The target is the RICIN domain-containing protein from Glycomyces xiaoerkulensis.

Target sequence: VQQWELEDLGNGYHAIRNAYSGLCLDDYEWGTEDGAEVRQWTCNGNEVQQWEIVDAGGGYSNIVNRYSGLCL

Starting binder: SNRIRLFVFQFEDDGETVLLMPAIDKETGRPAPLSFYRRSPSSSSPERILRAFAEYIRRRGYDEYADELERALESGDHERVMEVLLRFARAVQ

Backbone model:
Amino acid sequence: VQQWELEDLGNGYHAIRNAYSGLCLDDYEWGTEDGAEVRQWTCNGNEVQQWEIVDAGGGYSNIVNRYSGLCL
Amino acid sequence: SNRIRLFVFQFEDDGETVLLMPAIDKETGRPAPLSFYRRSPSSSSPERILRAFAEYIRRRGYDEYADELERALESGDHERVMEVLLRFARAVQ
């Protein structure tokens, strides 16, 4: 497992940056096959790299991509 | 700010890829809220997903961590759940 940093962008969204590669978690064209890994990509400030943390109750959260809106 | 550190686990639950993201607040050293990402809308509760994760890591040979996670889930203590996951995340670095 790799370590990531949650970065508050100041607009209600966050970037999630890989601590090793310096790249950002990106939801663009993420593979749907078994074993597919989430995409790491050059941090560019696009909505596919912006994530909202939404309270799911009980001390848990869902993370929702700004562009796709998935994870509801 | 870079105050929160995440550890990202990826696994399959019912054919769906799930990301499980235990977190730690670097300034306090305490767990931050546990986060999930799923590609499709699901009615699965966080507890059900975490039990699936326990089975997943048990199949990977982490029986003791799986037992600890299941016991923490049974206790209803969400902070204990987060602490087990963080200990596991550090152990598999």
């Amino acid at each position: 497992v790799q370590q990531w940093e949650l970065e508050d962008l100041g607009n209600g969204y966050h970037a999630i940056r890989n601590a090793y590669s310096g790249l950002c978690l990106d939801d663009y064209e993420w593979g749907t096959e078994d074993g597919a890994e989430v995409r790491q990509w050059t941090c560019n400030g696009n909505e596919v790299q912006q994530w909202e943390i939404v309270d799911a109750g009980g001390g848990y959260s869902n993370i929702v991509n700004r562009y796709s809106g998935l994870c509801l | 700010s870079n105050r929160i550190r995440l550890f990202v686990f990826q696994f399959e639950d019912d054919g769906e890829t799930v990301l499980l993201m235990p977190a730690i607040d670097k300034e306090t050293g305490r767990p931050a809220p546990l986060s999930f990402y799923r590609r499709s809308p699901s009615s699965s509760s966080p507890e059900r997903i975490l039990r699936a994760f326990a089975e997943y890591i048990r199949r990977r040979g982490y029986d003791e961590y799986a037992d600890e996670l299941e016991r923490a889930l049974e206790s209803g203590d969400h902070e204990r759940v987060m602490e087990v996951l963080l200990r596991f995340a550090r152990a598999v670095q």

Every structure and outcome here is a computational prediction, with nothing measured in a laboratory.

## Variant 1

What happens when the binder takes F to D at position 7, P to L at 33, S to I at 35 and P to E at 41? Predicted binding is essentially unchanged. D7 touches the target's V1 where F7 touched Q3, and I35 trades the target's S61 for N62 while keeping I63. Positions 33 and 41 contribute little either way, and the binder's R5 loses its salt bridge to the target's E5. Gains and losses may cancel, and the starting design remains the incumbent.

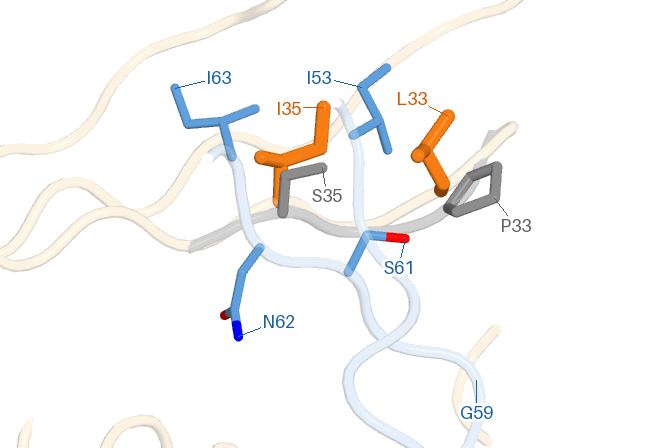
S35I and P33L near the target's I53, S61 and I63, with old side chains gray, new ones orange and target residues blue. Dashes in these pictures mark polar contacts in a single prediction; the text goes by what most predictions agree on, which may be fewer bonds.

## Variant 2

How does Q to E at position 10 fare? It is level with the incumbent by the score and is set aside. Q10, on the binder's first strand, only grazes the target, whereas E10 rests against the target's E37 and V38 and hydrogen bonds to their backbone. Placing one acid beside another may offset those bonds.

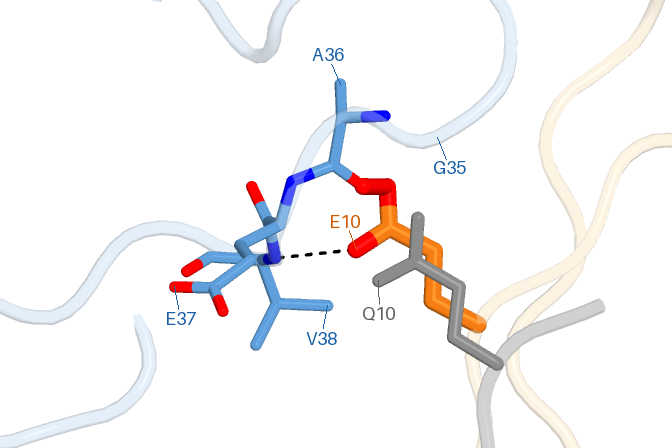
Q10E with the target's G35, A36, E37 and V38.

## Variant 3

Does T to H at position 17, on the second strand, matter? The modelled interaction stays about as strong, so the incumbent stands. T17 lies against the target's W30, and histidine exchanges that contact for a hydrogen bond to the backbone of the target's G31, apparently an even trade.

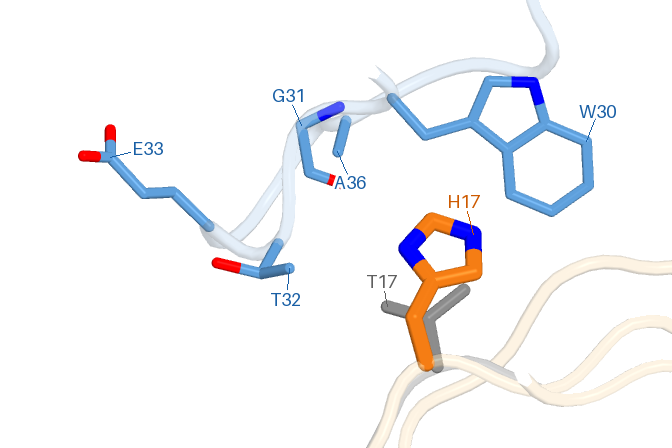
T17H near the target's W30 and G31.

## Variant 4

What does S to I at position 35 do alone? No appreciable change in affinity is expected, and it is not kept. On the fourth strand, serine touches the target's S61 and I63, while isoleucine retains only I63. Extra hydrophobicity alone seems insufficient here.

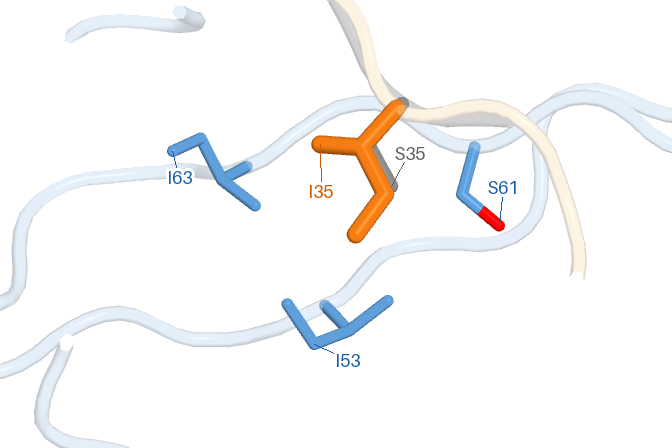
S35I with the target's I53, S61 and I63.

## Variant 5

What about T to K at position 17? This is an equivalent predicted binder, and the incumbent stays. Lysine's long chain preserves the contact with the target's W30 and adds a hydrogen bond to the backbone of its A36. With three different side chains faring alike, the position looks tolerant.

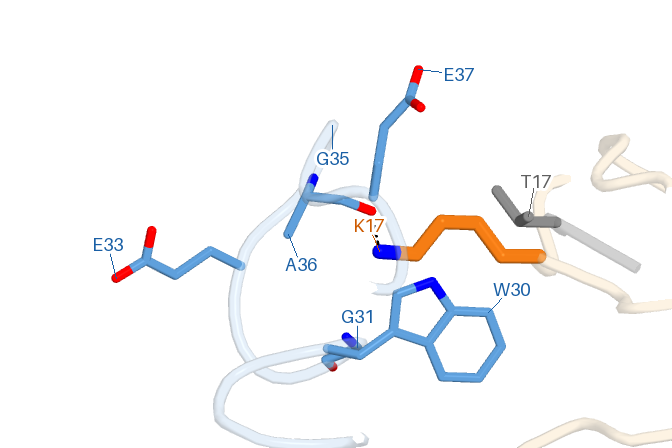
T17K near the target's W30 and A36.

## Variant 6

What follows from R to I at position 38, on the fourth strand? The mutation is predicted to diminish binding and is rejected. R38 has no persistent contact with the target, yet the variant cannot be placed reliably. The contacts do not explain this result.

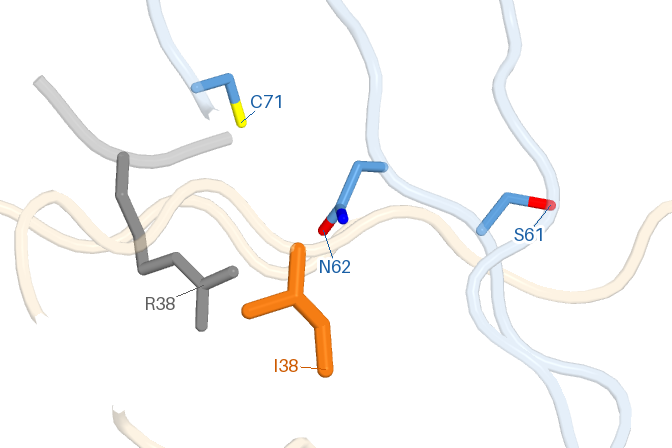
R38I laid onto the earlier design's pose, near the target's S61, N62 and C71.

## Variant 7

How does V to Q at position 8, on the first strand, compare? It is expected to enhance affinity and becomes the incumbent. Valine simply rests on the target's W4. Glutamine hydrogen bonds to W4, lies against the target's Q2 and forms a backbone hydrogen bond with Q2 as well. This probably extends the pairing between binder and target strands, outweighing the loss of a hydrogen bond from the binder's Y37 to the target's D27.

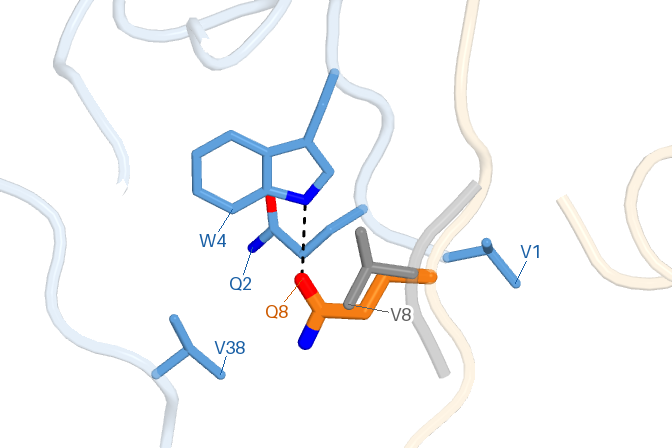
V8Q with the target's V1, Q2, W4 and V38.

## Variant 8

What comes of combining L to D at position 6, K to G at 26, R to W at 39 and L to I at 50? The modelled interaction gets much weaker, with no dependable pose, and the variant is dropped. In the incumbent, L6 pairs with the target's W4 backbone and nestles against its W4 and L6. K26 forms a salt bridge with the target's E5, L50 touches its Y60, and R39 is peripheral. Burying an acid at position 6 and erasing a salt bridge are plausible causes, but neither is isolated.

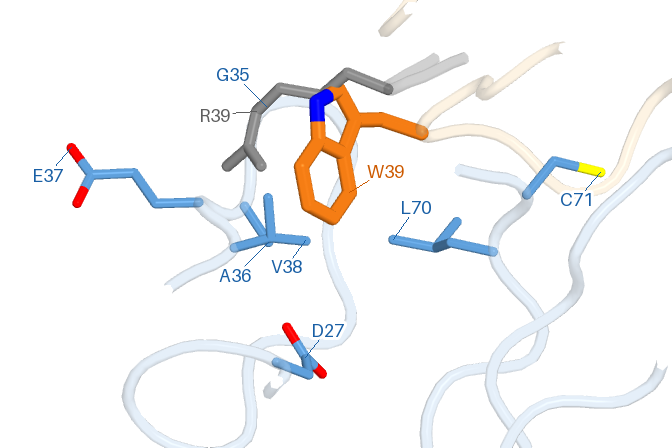
R39W with target residues including D27, V38 and C71.

## Variant 9

And S to L at position 35? This is a better predicted binder, and it takes over as incumbent, with Q8 retained. Serine now touches only the target's I63, while leucine reaches both S61 and I63. The binder's Y37 regains its hydrogen bond to the target's D27, and its N2 gains one to the target's E5. Leucine branches farther from the backbone than isoleucine and may fit better, although isoleucine was tested only before Q8 arrived.

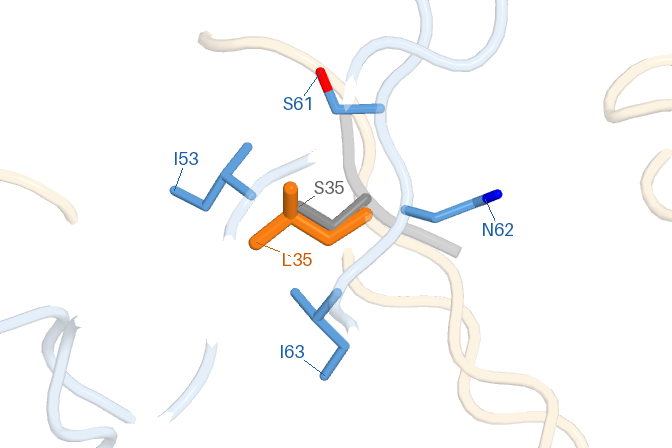
S35L with the target's I53, S61, N62 and I63.

## Variant 10

What is the effect of N to R at position 2, M to K at 21, L to I at 34 and Q to A at 93? Together they are expected to reduce affinity sharply and are discarded. No trustworthy pose emerges. Previously N2 hydrogen bonded to the target's E5, M21 lay on its W4, and L34 touched its Y60 and paired with its S61 backbone, while Q93 made only glancing contact. A charge replacing methionine beside W4 may be costly, though the blame cannot be assigned.

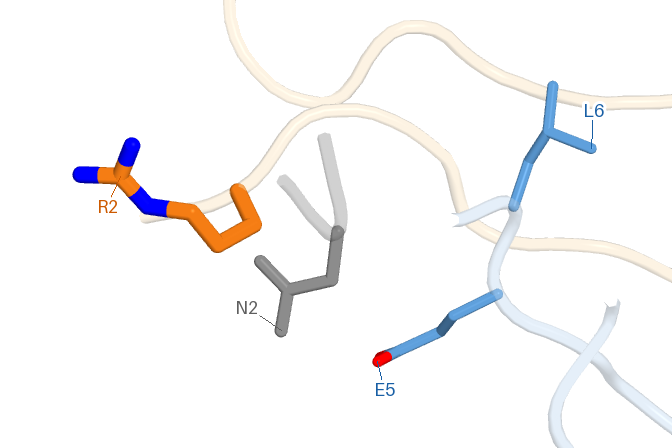
N2R laid onto the earlier design's pose, beside the target's E5 and L6.

## Variant 11

How does the fourth strand take Y to K at position 37? The variant is inferior by the score, so tyrosine stays. Y37 fits against the target's W30, W51 and I63 and hydrogen bonds to D27. Lysine loses all of this, pairing instead with the backbone of the target's L72, and the binder's F36 loses its backbone bond to I63. A flexible, charged chain seems a poor substitute in this largely hydrophobic site.

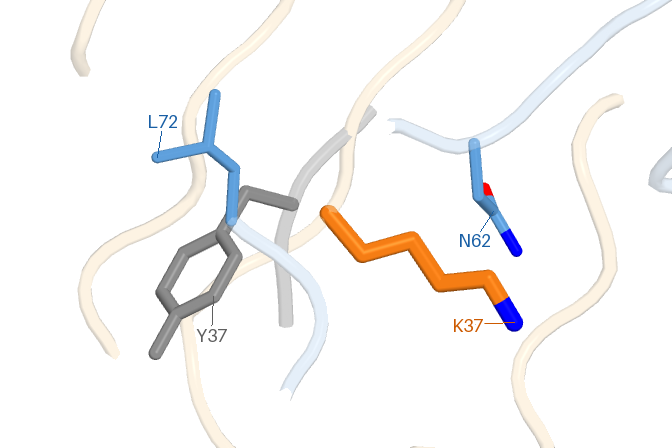
Y37K with the old binder laid onto the new pose, near the target's N62 and L72.

## Variant 12

What results from L to F at position 6, F to Y at 36, R to K at 39 and P to L at 46? The outcome is a poorer predicted binder, which is not adopted. F6, Y36 and L46 preserve their predecessors' contacts, and F6 adds the target's L6. However, R39 in this incumbent forms a salt bridge with the target's D27 and a hydrogen bond to its G31 backbone, and lysine keeps neither. The binder's I4 also unpairs from the target's L6. Either loss could contribute.

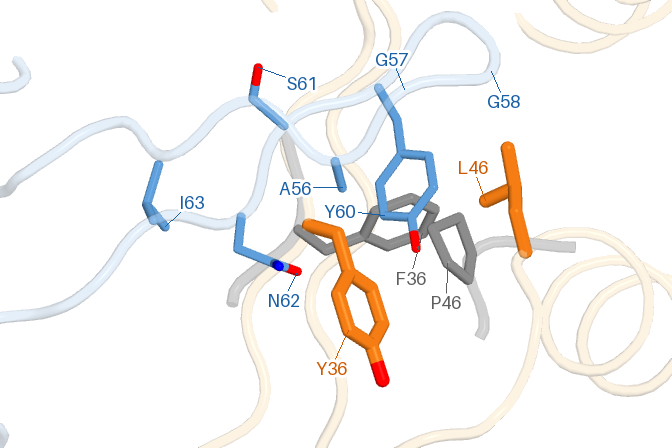
F36Y and P46L near the target's Y60, S61 and I63.

## Variant 13

How do R to E at position 39, P to R at 46, E to D at 47 and A to L at 89 perform together? The modelled interaction gets weaker, and the incumbent holds. The pose shifts, and E39 loses arginine's bonds to the target's D27 and G31, plausibly because acid repels acid. R46 adds hydrogen bonds to the target's G58 and Y60, but the binder's F36 unpairs from the target's I63. Positions 47 and 89 lose only faint contacts. No single cause is established.

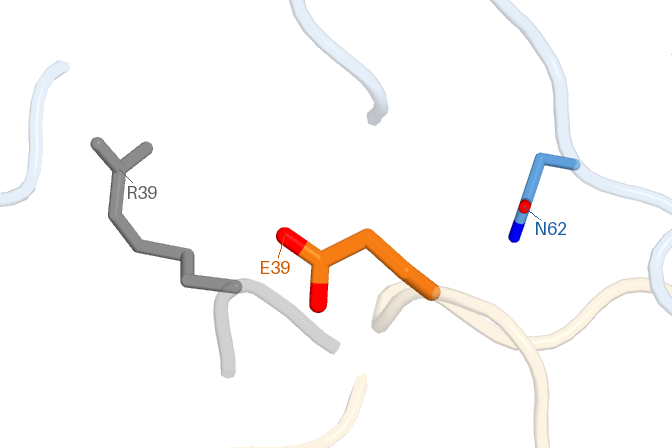
R39E with the old binder laid onto the new pose, near the target's N62.

## Variant 14

What happens with F to Y at position 7, F to Q at 36, Y to F at 37 and R to K at 39? The set is predicted to diminish binding and is left behind. Y7 still touches the target's V1 and Q3, but Q36 loses the target's Y60 and the backbone bond to I63. F37 leaves the site formed by the target's W30, W51 and I63, and neither it nor K39 bonds to D27. The fourth strand appears to lose its anchoring, though no one mutation can be singled out.

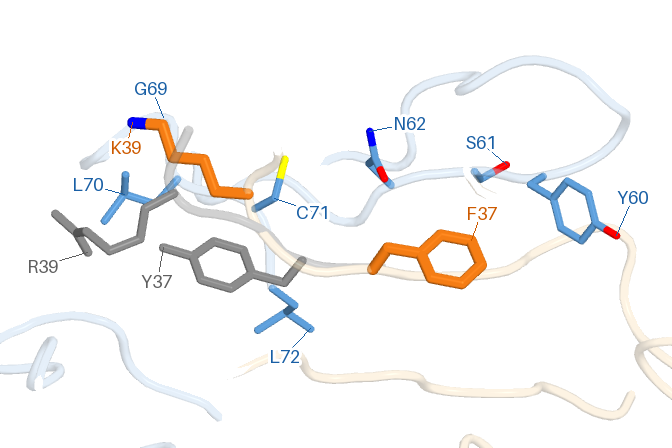
Y37F and R39K with the old binder laid onto the new pose, near the target's L70, C71 and L72.

## Variant 15

How does Y to Q at position 37 fare? It is expected to reduce affinity, and Y37 is retained. Glutamine still touches the target's W30 and W51 but loses I63 and the hydrogen bond to D27. As with lysine, this suggests that the site prefers tyrosine's broad ring and polar tip.

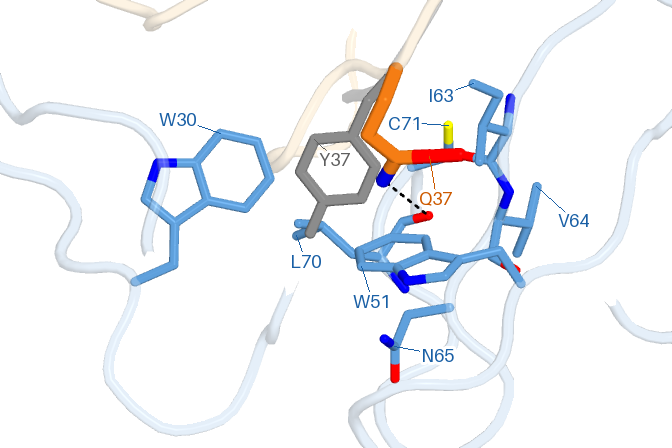
Y37Q with the target's W30, W51 and I63.

## Variant 16

What do F to I at position 36, D to S at 63, M to F at 82 and Q to S at 93 produce? The variant is superior by the score, and all four mutations are kept. I36 maintains the backbone bonds to the target's S61 and I63 but gives up contact with its Y60. F82, on the third helix, now meets Y60, which methionine did not, and so does the binder's E47. The binder's H78 gains a hydrogen bond to the target's G58 backbone. Position 63 stays off the interface and 93 remains marginal. Repacking around Y60 is a plausible explanation, but the credit cannot be divided.

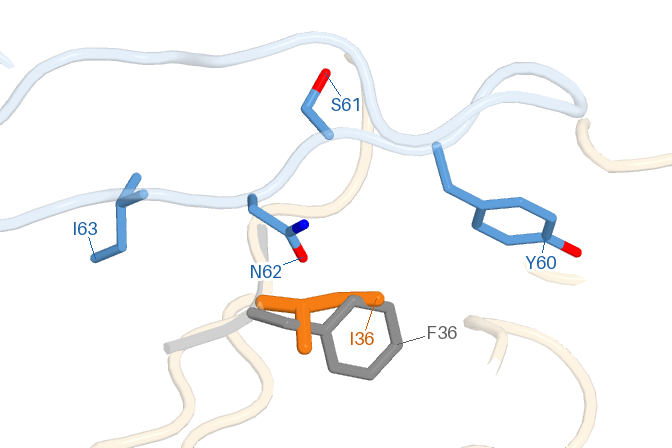
F36I with the target's Y60, S61, N62 and I63.

## What the target wants

The best design is variant 16, a far better predicted binder than the start, with a confidently modelled interface. It carries Q8, L35, I36, S63, F82 and S93.

Final binder: SNRIRLFQFQFEDDGETVLLMPAIDKETGRPAPLLIYRRSPSSSSPERILRAFAEYIRRRGYSEYADELERALESGDHERVFEVLLRFARAVS

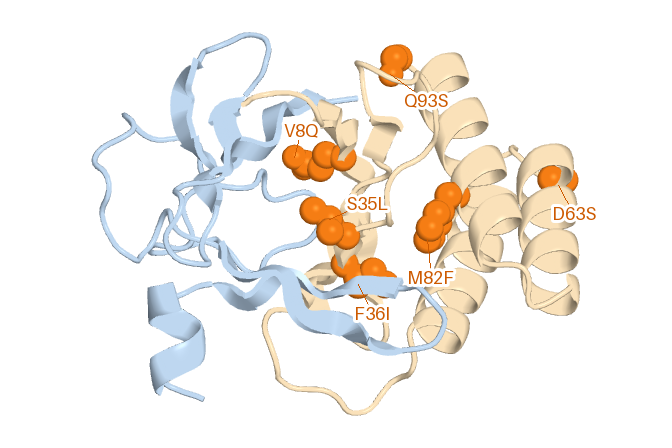
The final complex, with the target pale blue, the binder pale orange and side chains that differ from the start as orange spheres.

The predictions favor backbone pairing along two target strands. Binder positions 4, 6 and 8 pair with the target's L6, W4 and Q2, with a hydrophobic side chain at 6 and glutamine at 8. Nearby, the binder's M21 covers the target's W4, while its R5 and K26 offer positive charge to the target's E5.

Binder positions 34 and 36 pair with the target's S61 and I63. Between them, leucine is favored at 35, and just beyond, tyrosine at 37 bridges the target's W30, W51, I63 and D27. Arginine at 39 complements D27, and largely hydrophobic side chains, including the binder's L34, P46, L50 and F82, surround the target's Y60.

The models argue against lysine or glutamine at 37 and isoleucine at 38. Introducing charge at 6 or 21 and replacing R39 also look risky, though these were tested only alongside other mutations. The substitutions tried at 10 and 17 add hydrogen bonds without any predicted gain in affinity.